# Side-Chain Replacements in a Minibinder Against a Bacterial Helix-Turn-Helix Protein

The surface covered by the binder combined a group of loops, offering exposed backbone and nonpolar side chains, with a helical face bearing aromatic residues and lysines. It belonged to a bacterial target, the helix-turn-helix of a DDE superfamily endonuclease, which the 89-residue minibinder engaged through its first two helices.

Target sequence: MYSTTGLTRDQIVGLCAIIHHSRLPIRRPWPPKLGLFDSVRVAVIYLRRNRAQVELAEEFRVSQSTISRAITAVTPLLAAALSECVPTTDDLDARSTYIVDGTLIPCWSWRAREKELYSGKHRTTGMNLQIACTLSGRLAWVSDPVPGSRHDSYCLRESGILDDYDVTAWMGDKGYIGTGMLTPIRKPKHRDLLDWEKDFNHHHNKKRVIVEHAIANLKTWRILHTDYRRPIDTFATTISAVLGLQFYRQA

Starting binder sequence: SKLERMERQLNALVELMIRLVDYLFDPPPSATPADIAEADDLLRQVGEIIDRLVAMIPAGAEDVDPAELDEIDRRIEELRRAVEELMAR

Predicted structure:
Amino acid sequence: MYSTTGLTRDQIVGLCAIIHHSRLPIRRPWPPKLGLFDSVRVAVIYLRRNRAQVELAEEFRVSQSTISRAITAVTPLLAAALSECVPTTDDLDARSTYIVDGTLIPCWSWRAREKELYSGKHRTTGMNLQIACTLSGRLAWVSDPVPGSRHDSYCLRESGILDDYDVTAWMGDKGYIGTGMLTPIRKPKHRDLLDWEKDFNHHHNKKRVIVEHAIANLKTWRILHTDYRRPIDTFATTISAVLGLQFYRQA
Amino acid sequence: SKLERMERQLNALVELMIRLVDYLFDPPPSATPADIAEADDLLRQVGEIIDRLVAMIPAGAEDVDPAELDEIDRRIEELRRAVEELMAR
């Protein structure tokens, strides 16, 4: 396995082939000194490891500005080229159970929009992604990002996914009460939980570990784990590229 | 594959879990305390098998002994029959 990218060499070659055959607005927008293969490697290593650009410049024997141009050129190409690998709401199996949770992709550098981006649940600013995984822990779907001030149930409804499926077999934490999914049973106002309600909550909450592992695996792409410092208008494209890479490598 | 088999088993168990939860939230007027206790016990058994299957997956689904999955198939059919019998009362 190619430890610095999270992809095999054959997968990197496959990415290059997809990009090469795609409709580009500018032929070969990547730096000629790197070429396509090394520009893709640079971009993927950056997204995966968030390595210092000066370190990449030394490794690839190019200037730091050449590294920056490779990242800028290739990230949108990955997002576009891999868009068909990323499931839409139409791609889920109607007969399957999914576990849903929200995660925050931090972007505190954008403090001018802090109220819109601030998540009280996570106590920081960022964008909310809704994710669904199978009971085996395989990442199945990720929503478009929504500002971090929105609750998980709002973000899930905004995605449109609740309109497309019978979600009665899907699972969520207490933040999804009211969506129609299986959620923990709230204590009634005038009685204690019954034994079966406690047993259900116990087993239901244990399944949260599954979706936590799926989110943790997704966040091994360190650009999703650290503060996003590039211009905010590139944020959605960067997220799309990483999601494309994640679904591409798990295929 | 074994992972696909385990996912089908998990989906079947979740279906049984939903039926039992629905029953326990709104029992039929004919349901006795013994019927409620049986539904509670079936729900616990379903939950335990789901947890068992989920625990097998990180250890490498292809390393799972097929005999364990065969036994789980038998348990699912027994639970399905018990749930059907309960619902018929």

Each mutant was made from, and compared with, the best design up to that point, termed the reference. All structures and outcomes were computational predictions, and none was verified experimentally.

## The second helix at Ser136 and Trp196

Tryptophan in place of Ile57, on the binder's second helix, was predicted to destabilize the complex. Isoleucine had rested against Ser136 in a target loop, whereas the mutant could not be placed reliably on the target. The indole may have been too bulky for this site.

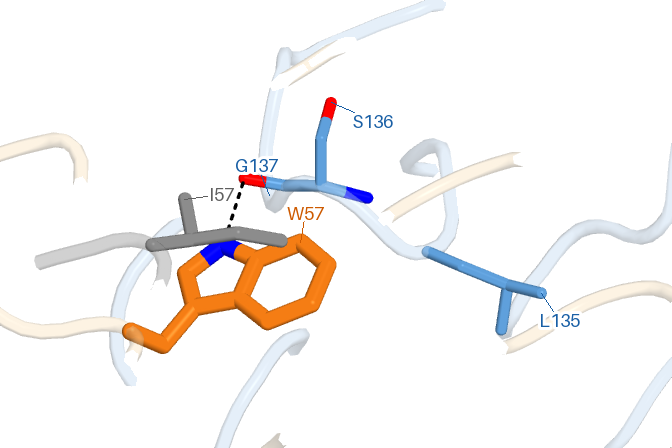
Tryptophan in place of Ile57 near target Leu135, Ser136 and Gly137, with the old side chain in gray, the new one in orange and target residues in blue. Dashes in these pictures mark polar contacts in a single prediction; only those that persist from model to model count as bonds in the text.

Histidine in place of Asp40 left the expected affinity essentially unchanged and was not retained. Aspartate had lain against target Trp196, close to the like charge of Asp199. Histidine kept the tryptophan contact, touched target Asp195 and hydrogen-bonded to Asp199, yet these apparently favorable changes brought no net benefit.

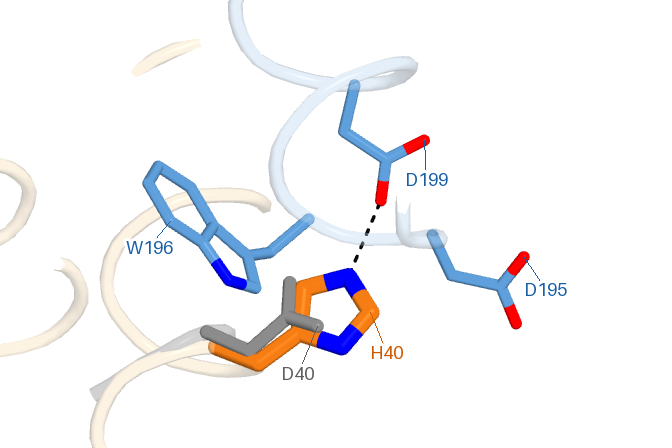
Histidine in place of Asp40, beside target Asp195, Trp196 and Asp199.

## The loops around Thr168 and Leu182

With arginine in place of Ile18, on the first helix, the modelled interface improved greatly, and this mutant became the reference. Isoleucine had made nonpolar contact with target Ala169 and Leu182. Arginine lay along Thr168 and Leu182 and hydrogen-bonded to the target backbone at Thr168, Gly180 and Met181. Its long chain probably preserved packing while delivering donors to exposed loop carbonyls. Elsewhere, binder Asn11 and Val54 gained contact with target Ser96 and Lys207, respectively.

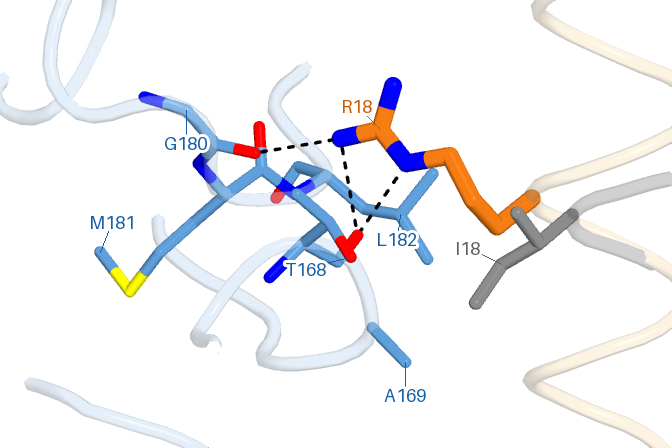
Arginine in place of Ile18, among target Thr168, Ala169, Gly180, Met181 and Leu182.

## The helical face of the target

Glutamate in place of Asp40 was expected to enhance affinity substantially, and it was carried forward with Arg18. The side chain still met target Trp196, but its charge no longer sat close to Asp199; binder Val54 meanwhile lost contact with target Lys207. The extra methylene may have eased repulsion, although the neutral histidine result suggested that length or flexibility also mattered.

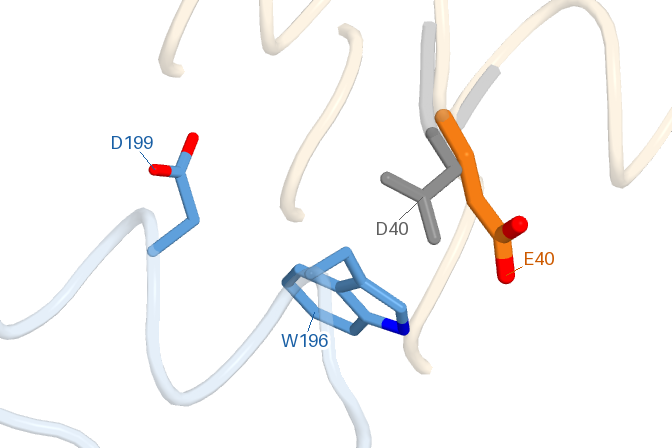
Glutamate in place of Asp40, with target Trp196 and Asp199.

Alanine in place of Asp51, on the second helix, was predicted to destabilize the complex severely. Aspartate had formed a hydrogen bond to target His203 and salt bridges to Lys206 and Lys207. A methyl group could supply neither kind of interaction, which plausibly explained why no dependable binding arrangement emerged.

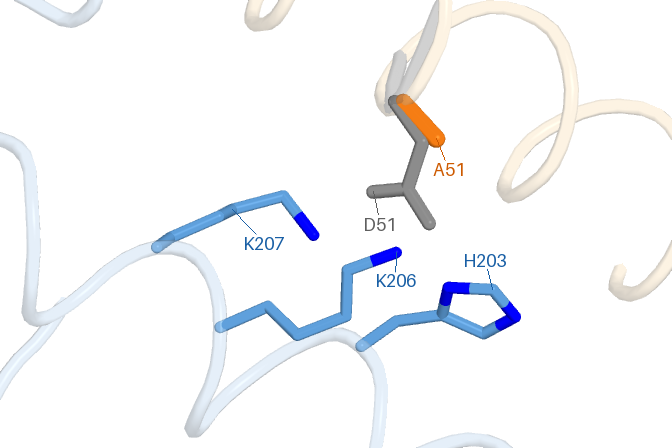
Alanine in place of Asp51, overlaid on the earlier design's pose beside target His203, Lys206 and Lys207.

With phenylalanine in place of Leu43, the modelled interface deteriorated sharply. Leucine had leaned on target Trp196, whereas the aromatic ring met Phe200. Binder Val21 gained contact with Trp196, but Arg18 lost its bonds to the target backbone at Gly180 and Met181, suggesting that the larger residue altered how the binder sat.

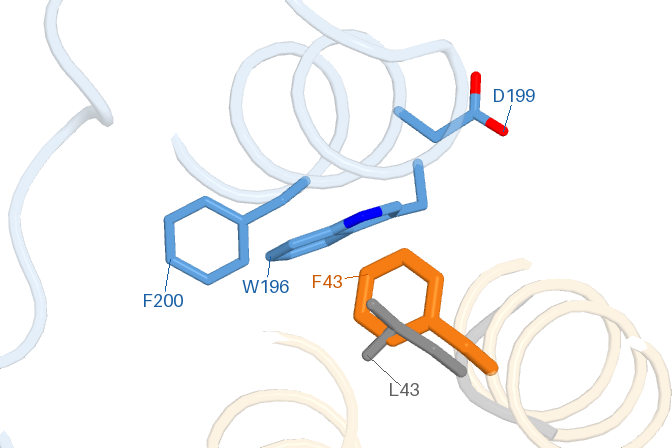
Phenylalanine in place of Leu43, near target Trp196, Asp199 and Phe200.

## The Ser136 loop and the neighboring lysines

Aspartate in place of Glu7, on the first helix, was expected to reduce affinity. Glutamate had both hydrogen-bonded to target Ser136 and packed against it, while aspartate kept only the bond. The lost packing may have been responsible, and a new contact between binder Val21 and target Trp196 did not compensate.

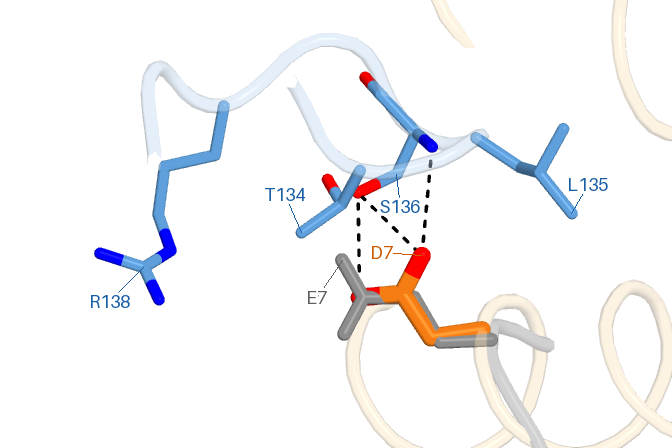
Aspartate in place of Glu7, with target Thr134, Leu135, Ser136 and Arg138.

Leucine in place of Val54 caused the modelled interface to deteriorate markedly. Valine had touched target Ile210, and leucine reached Lys207 as well. Although binder Val21 gained contact with target Trp196, Asp51 lost its salt bridge to Lys207 and Arg18 its bond to the Met181 backbone. Added nonpolar bulk beside the lysine may have disturbed the polar contacts.

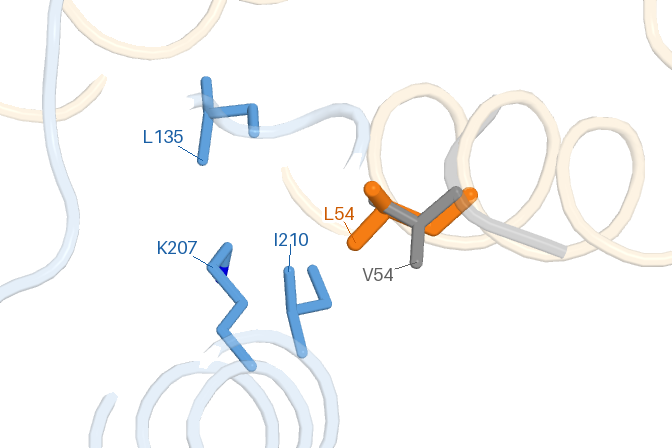
Leucine in place of Val54, near target Leu135, Lys207 and Ile210.

Asparagine in place of Glu7 made little difference to predicted stability, so the reference kept glutamate. Asparagine stayed packed against target Ser136 and hydrogen-bonded to the backbone of Leu135 and Ser136. Binder Asn11 shifted its hydrogen bond from target Thr97 to Ser96, and Val14 traded contact with Thr97 for Leu135. Since asparagine and aspartate are similar in size, shortening alone seemed not to explain the aspartate result.

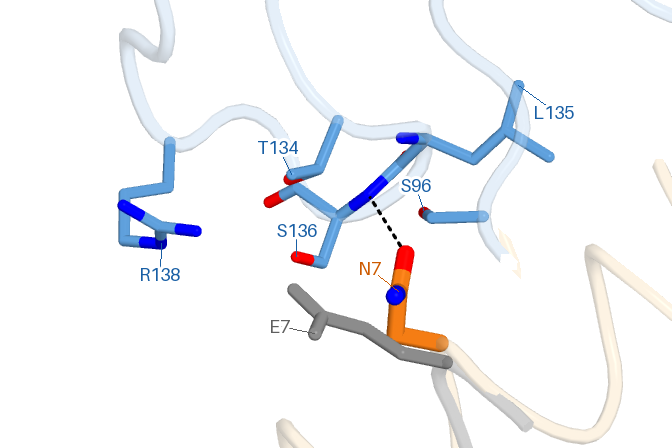
Asparagine in place of Glu7, with target Ser96, Thr134, Leu135, Ser136 and Arg138.

Serine in place of Asp51 was expected to reduce affinity drastically. The model gave no trustworthy placement for this mutant. A short, neutral hydroxyl apparently could not stand in for the carboxylate that had engaged target His203, Lys206 and Lys207.

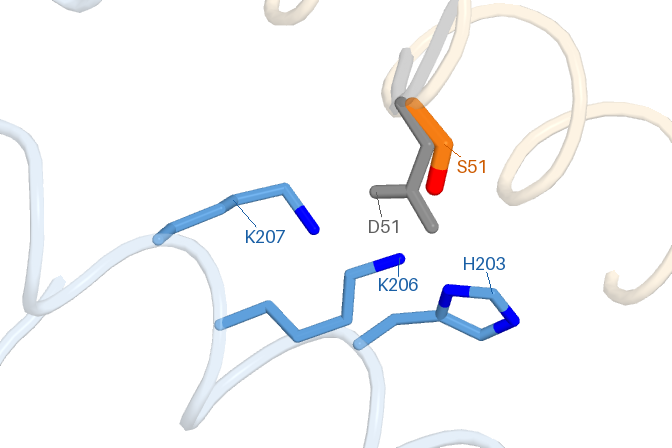
Serine in place of Asp51, superimposed on the earlier design's pose with target His203, Lys206 and Lys207.

Threonine in place of Asp51 was predicted to destabilize the complex strongly. The binding geometry was again uncertain, leaving no new contacts to interpret. Together, the alanine, serine and threonine mutants suggested that the target's histidine and lysines favored a negative charge here over mere polarity or small size.

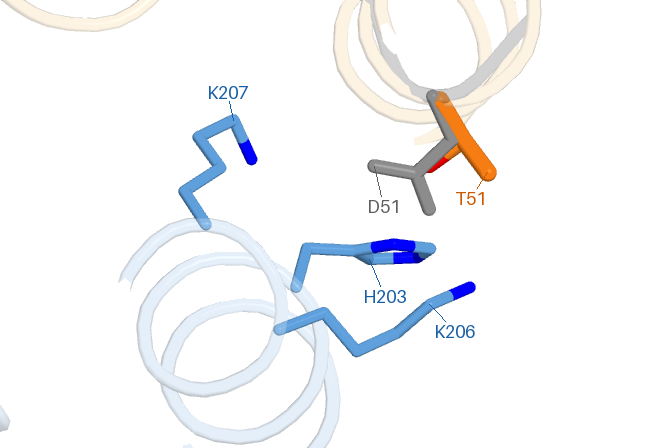
Threonine in place of Asp51, set onto the earlier design's pose next to target His203, Lys206 and Lys207.

## The surface around Thr97

With leucine in place of Val14, on the first helix, the modelled interface deteriorated greatly. Valine had nestled among target Thr97, Ala169 and Met171. Leucine kept Met171 but exchanged the others for Leu135, as though the hollow were too small for the longer side chain.

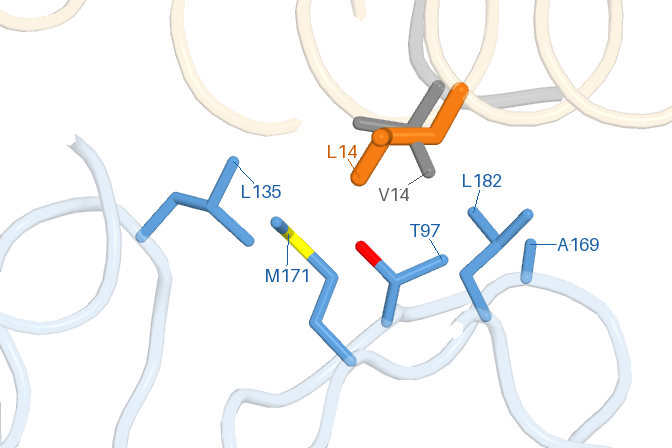
Leucine in place of Val14, among target Thr97, Leu135, Ala169, Met171 and Leu182.

Lysine in place of Glu15 was predicted to stabilize the complex, and it joined Arg18 and Glu40 in the reference. Glutamate had only grazed target Ala169, whereas lysine lay against Thr97 and hydrogen-bonded to the backbone of Arg95. An amine can donate to a backbone carbonyl where a carboxylate cannot. These gains apparently outweighed the loss of binder Val14's contact with target Met171 and of Arg18's bond to Met181.

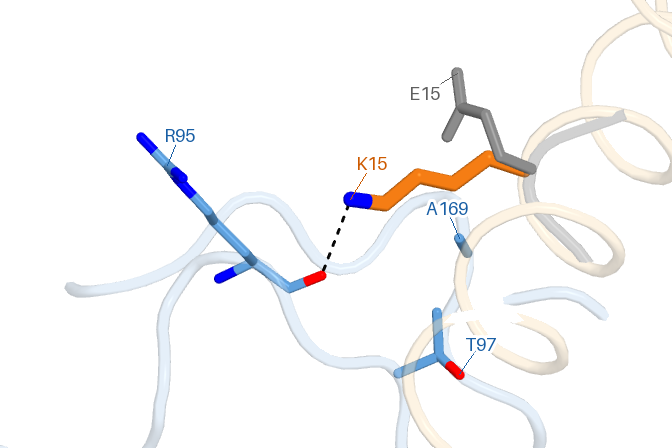
Lysine in place of Glu15, beside target Arg95, Thr97 and Ala169.

## The target helix from Lys207 to Trp196

Aspartate in place of Val54 was expected to enhance affinity, and the replacement was retained. It gave up valine's contact with target Ile210 to pack against Lys207 and form a salt bridge with it, while binder Asp51 lost its own bridge to that lysine. Binder Leu10, Val14 and Arg18 gained contact with target Lys207, Met171 and Ala169, respectively, and Val14 parted from Thr97. Read alongside the leucine mutant, this suggested that complementary charge suited the site better than nonpolar bulk.

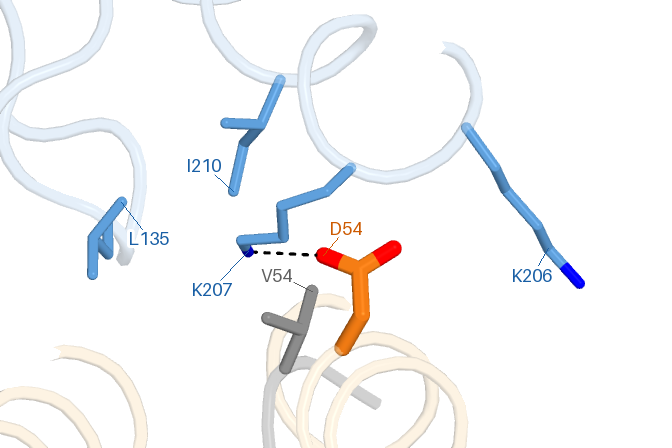
Aspartate in place of Val54, near target Leu135, Lys206, Lys207 and Ile210.

Lysine in place of Glu40 left the modelled interface about as favorable as before, and glutamate was kept. Both side chains rested on target Trp196. Tolerance of the charge reversal implied that a long, flexible chain against the indole mattered more than the sign of its charge.

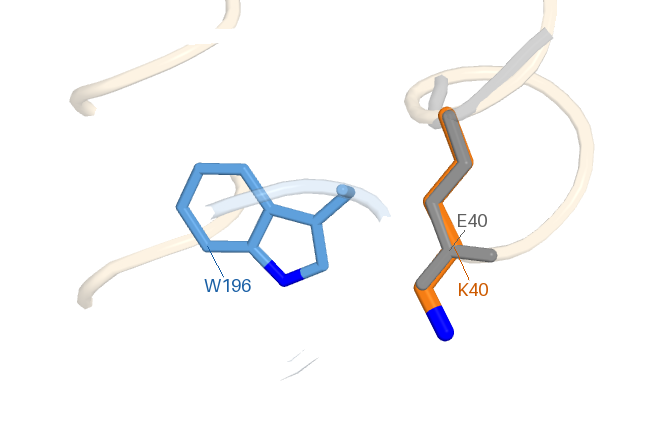
Lysine in place of Glu40, beside target Trp196.

## The interface as a whole

The best design carried Lys15, Arg18, Glu40 and Asp54. Its interface was modelled with confidence and was greatly improved over that of the starting design.

Final binder sequence: SKLERMERQLNALVKLMRRLVDYLFDPPPSATPADIAEAEDLLRQVGEIIDRLDAMIPAGAEDVDPAELDEIDRRIEELRRAVEELMAR

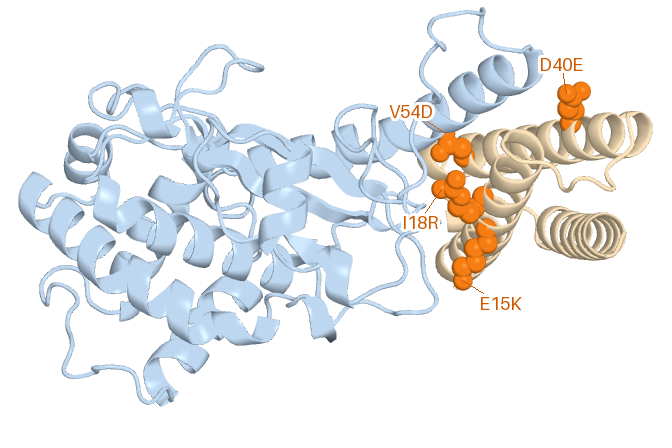
The whole final complex, with the target in pale blue, the binder in pale orange and side chains differing from the start as orange spheres.

On the binder's first helix, the predictions favored long hydrogen-bond donors that reached the target's loop backbone: arginine at position 18 and lysine at 15. They also favored compact valine at 14 and, at 7, a polar residue that both bonded to and packed against target Ser136, either glutamate or asparagine. Binder Leu10, Met17, Val21 and Leu24 supplied nonpolar contacts and Asn11 bonded to target Thr97, although these positions were not varied.

On the second helix, the predictions favored aspartates at 51 and 54, facing target His203 and Lys207, with leucine at 43 and glutamate or lysine at 40 against Trp196. They argued against aspartate at 7, small neutral residues at 51, and bulkier hydrophobic side chains at 14, 43, 54 and 57.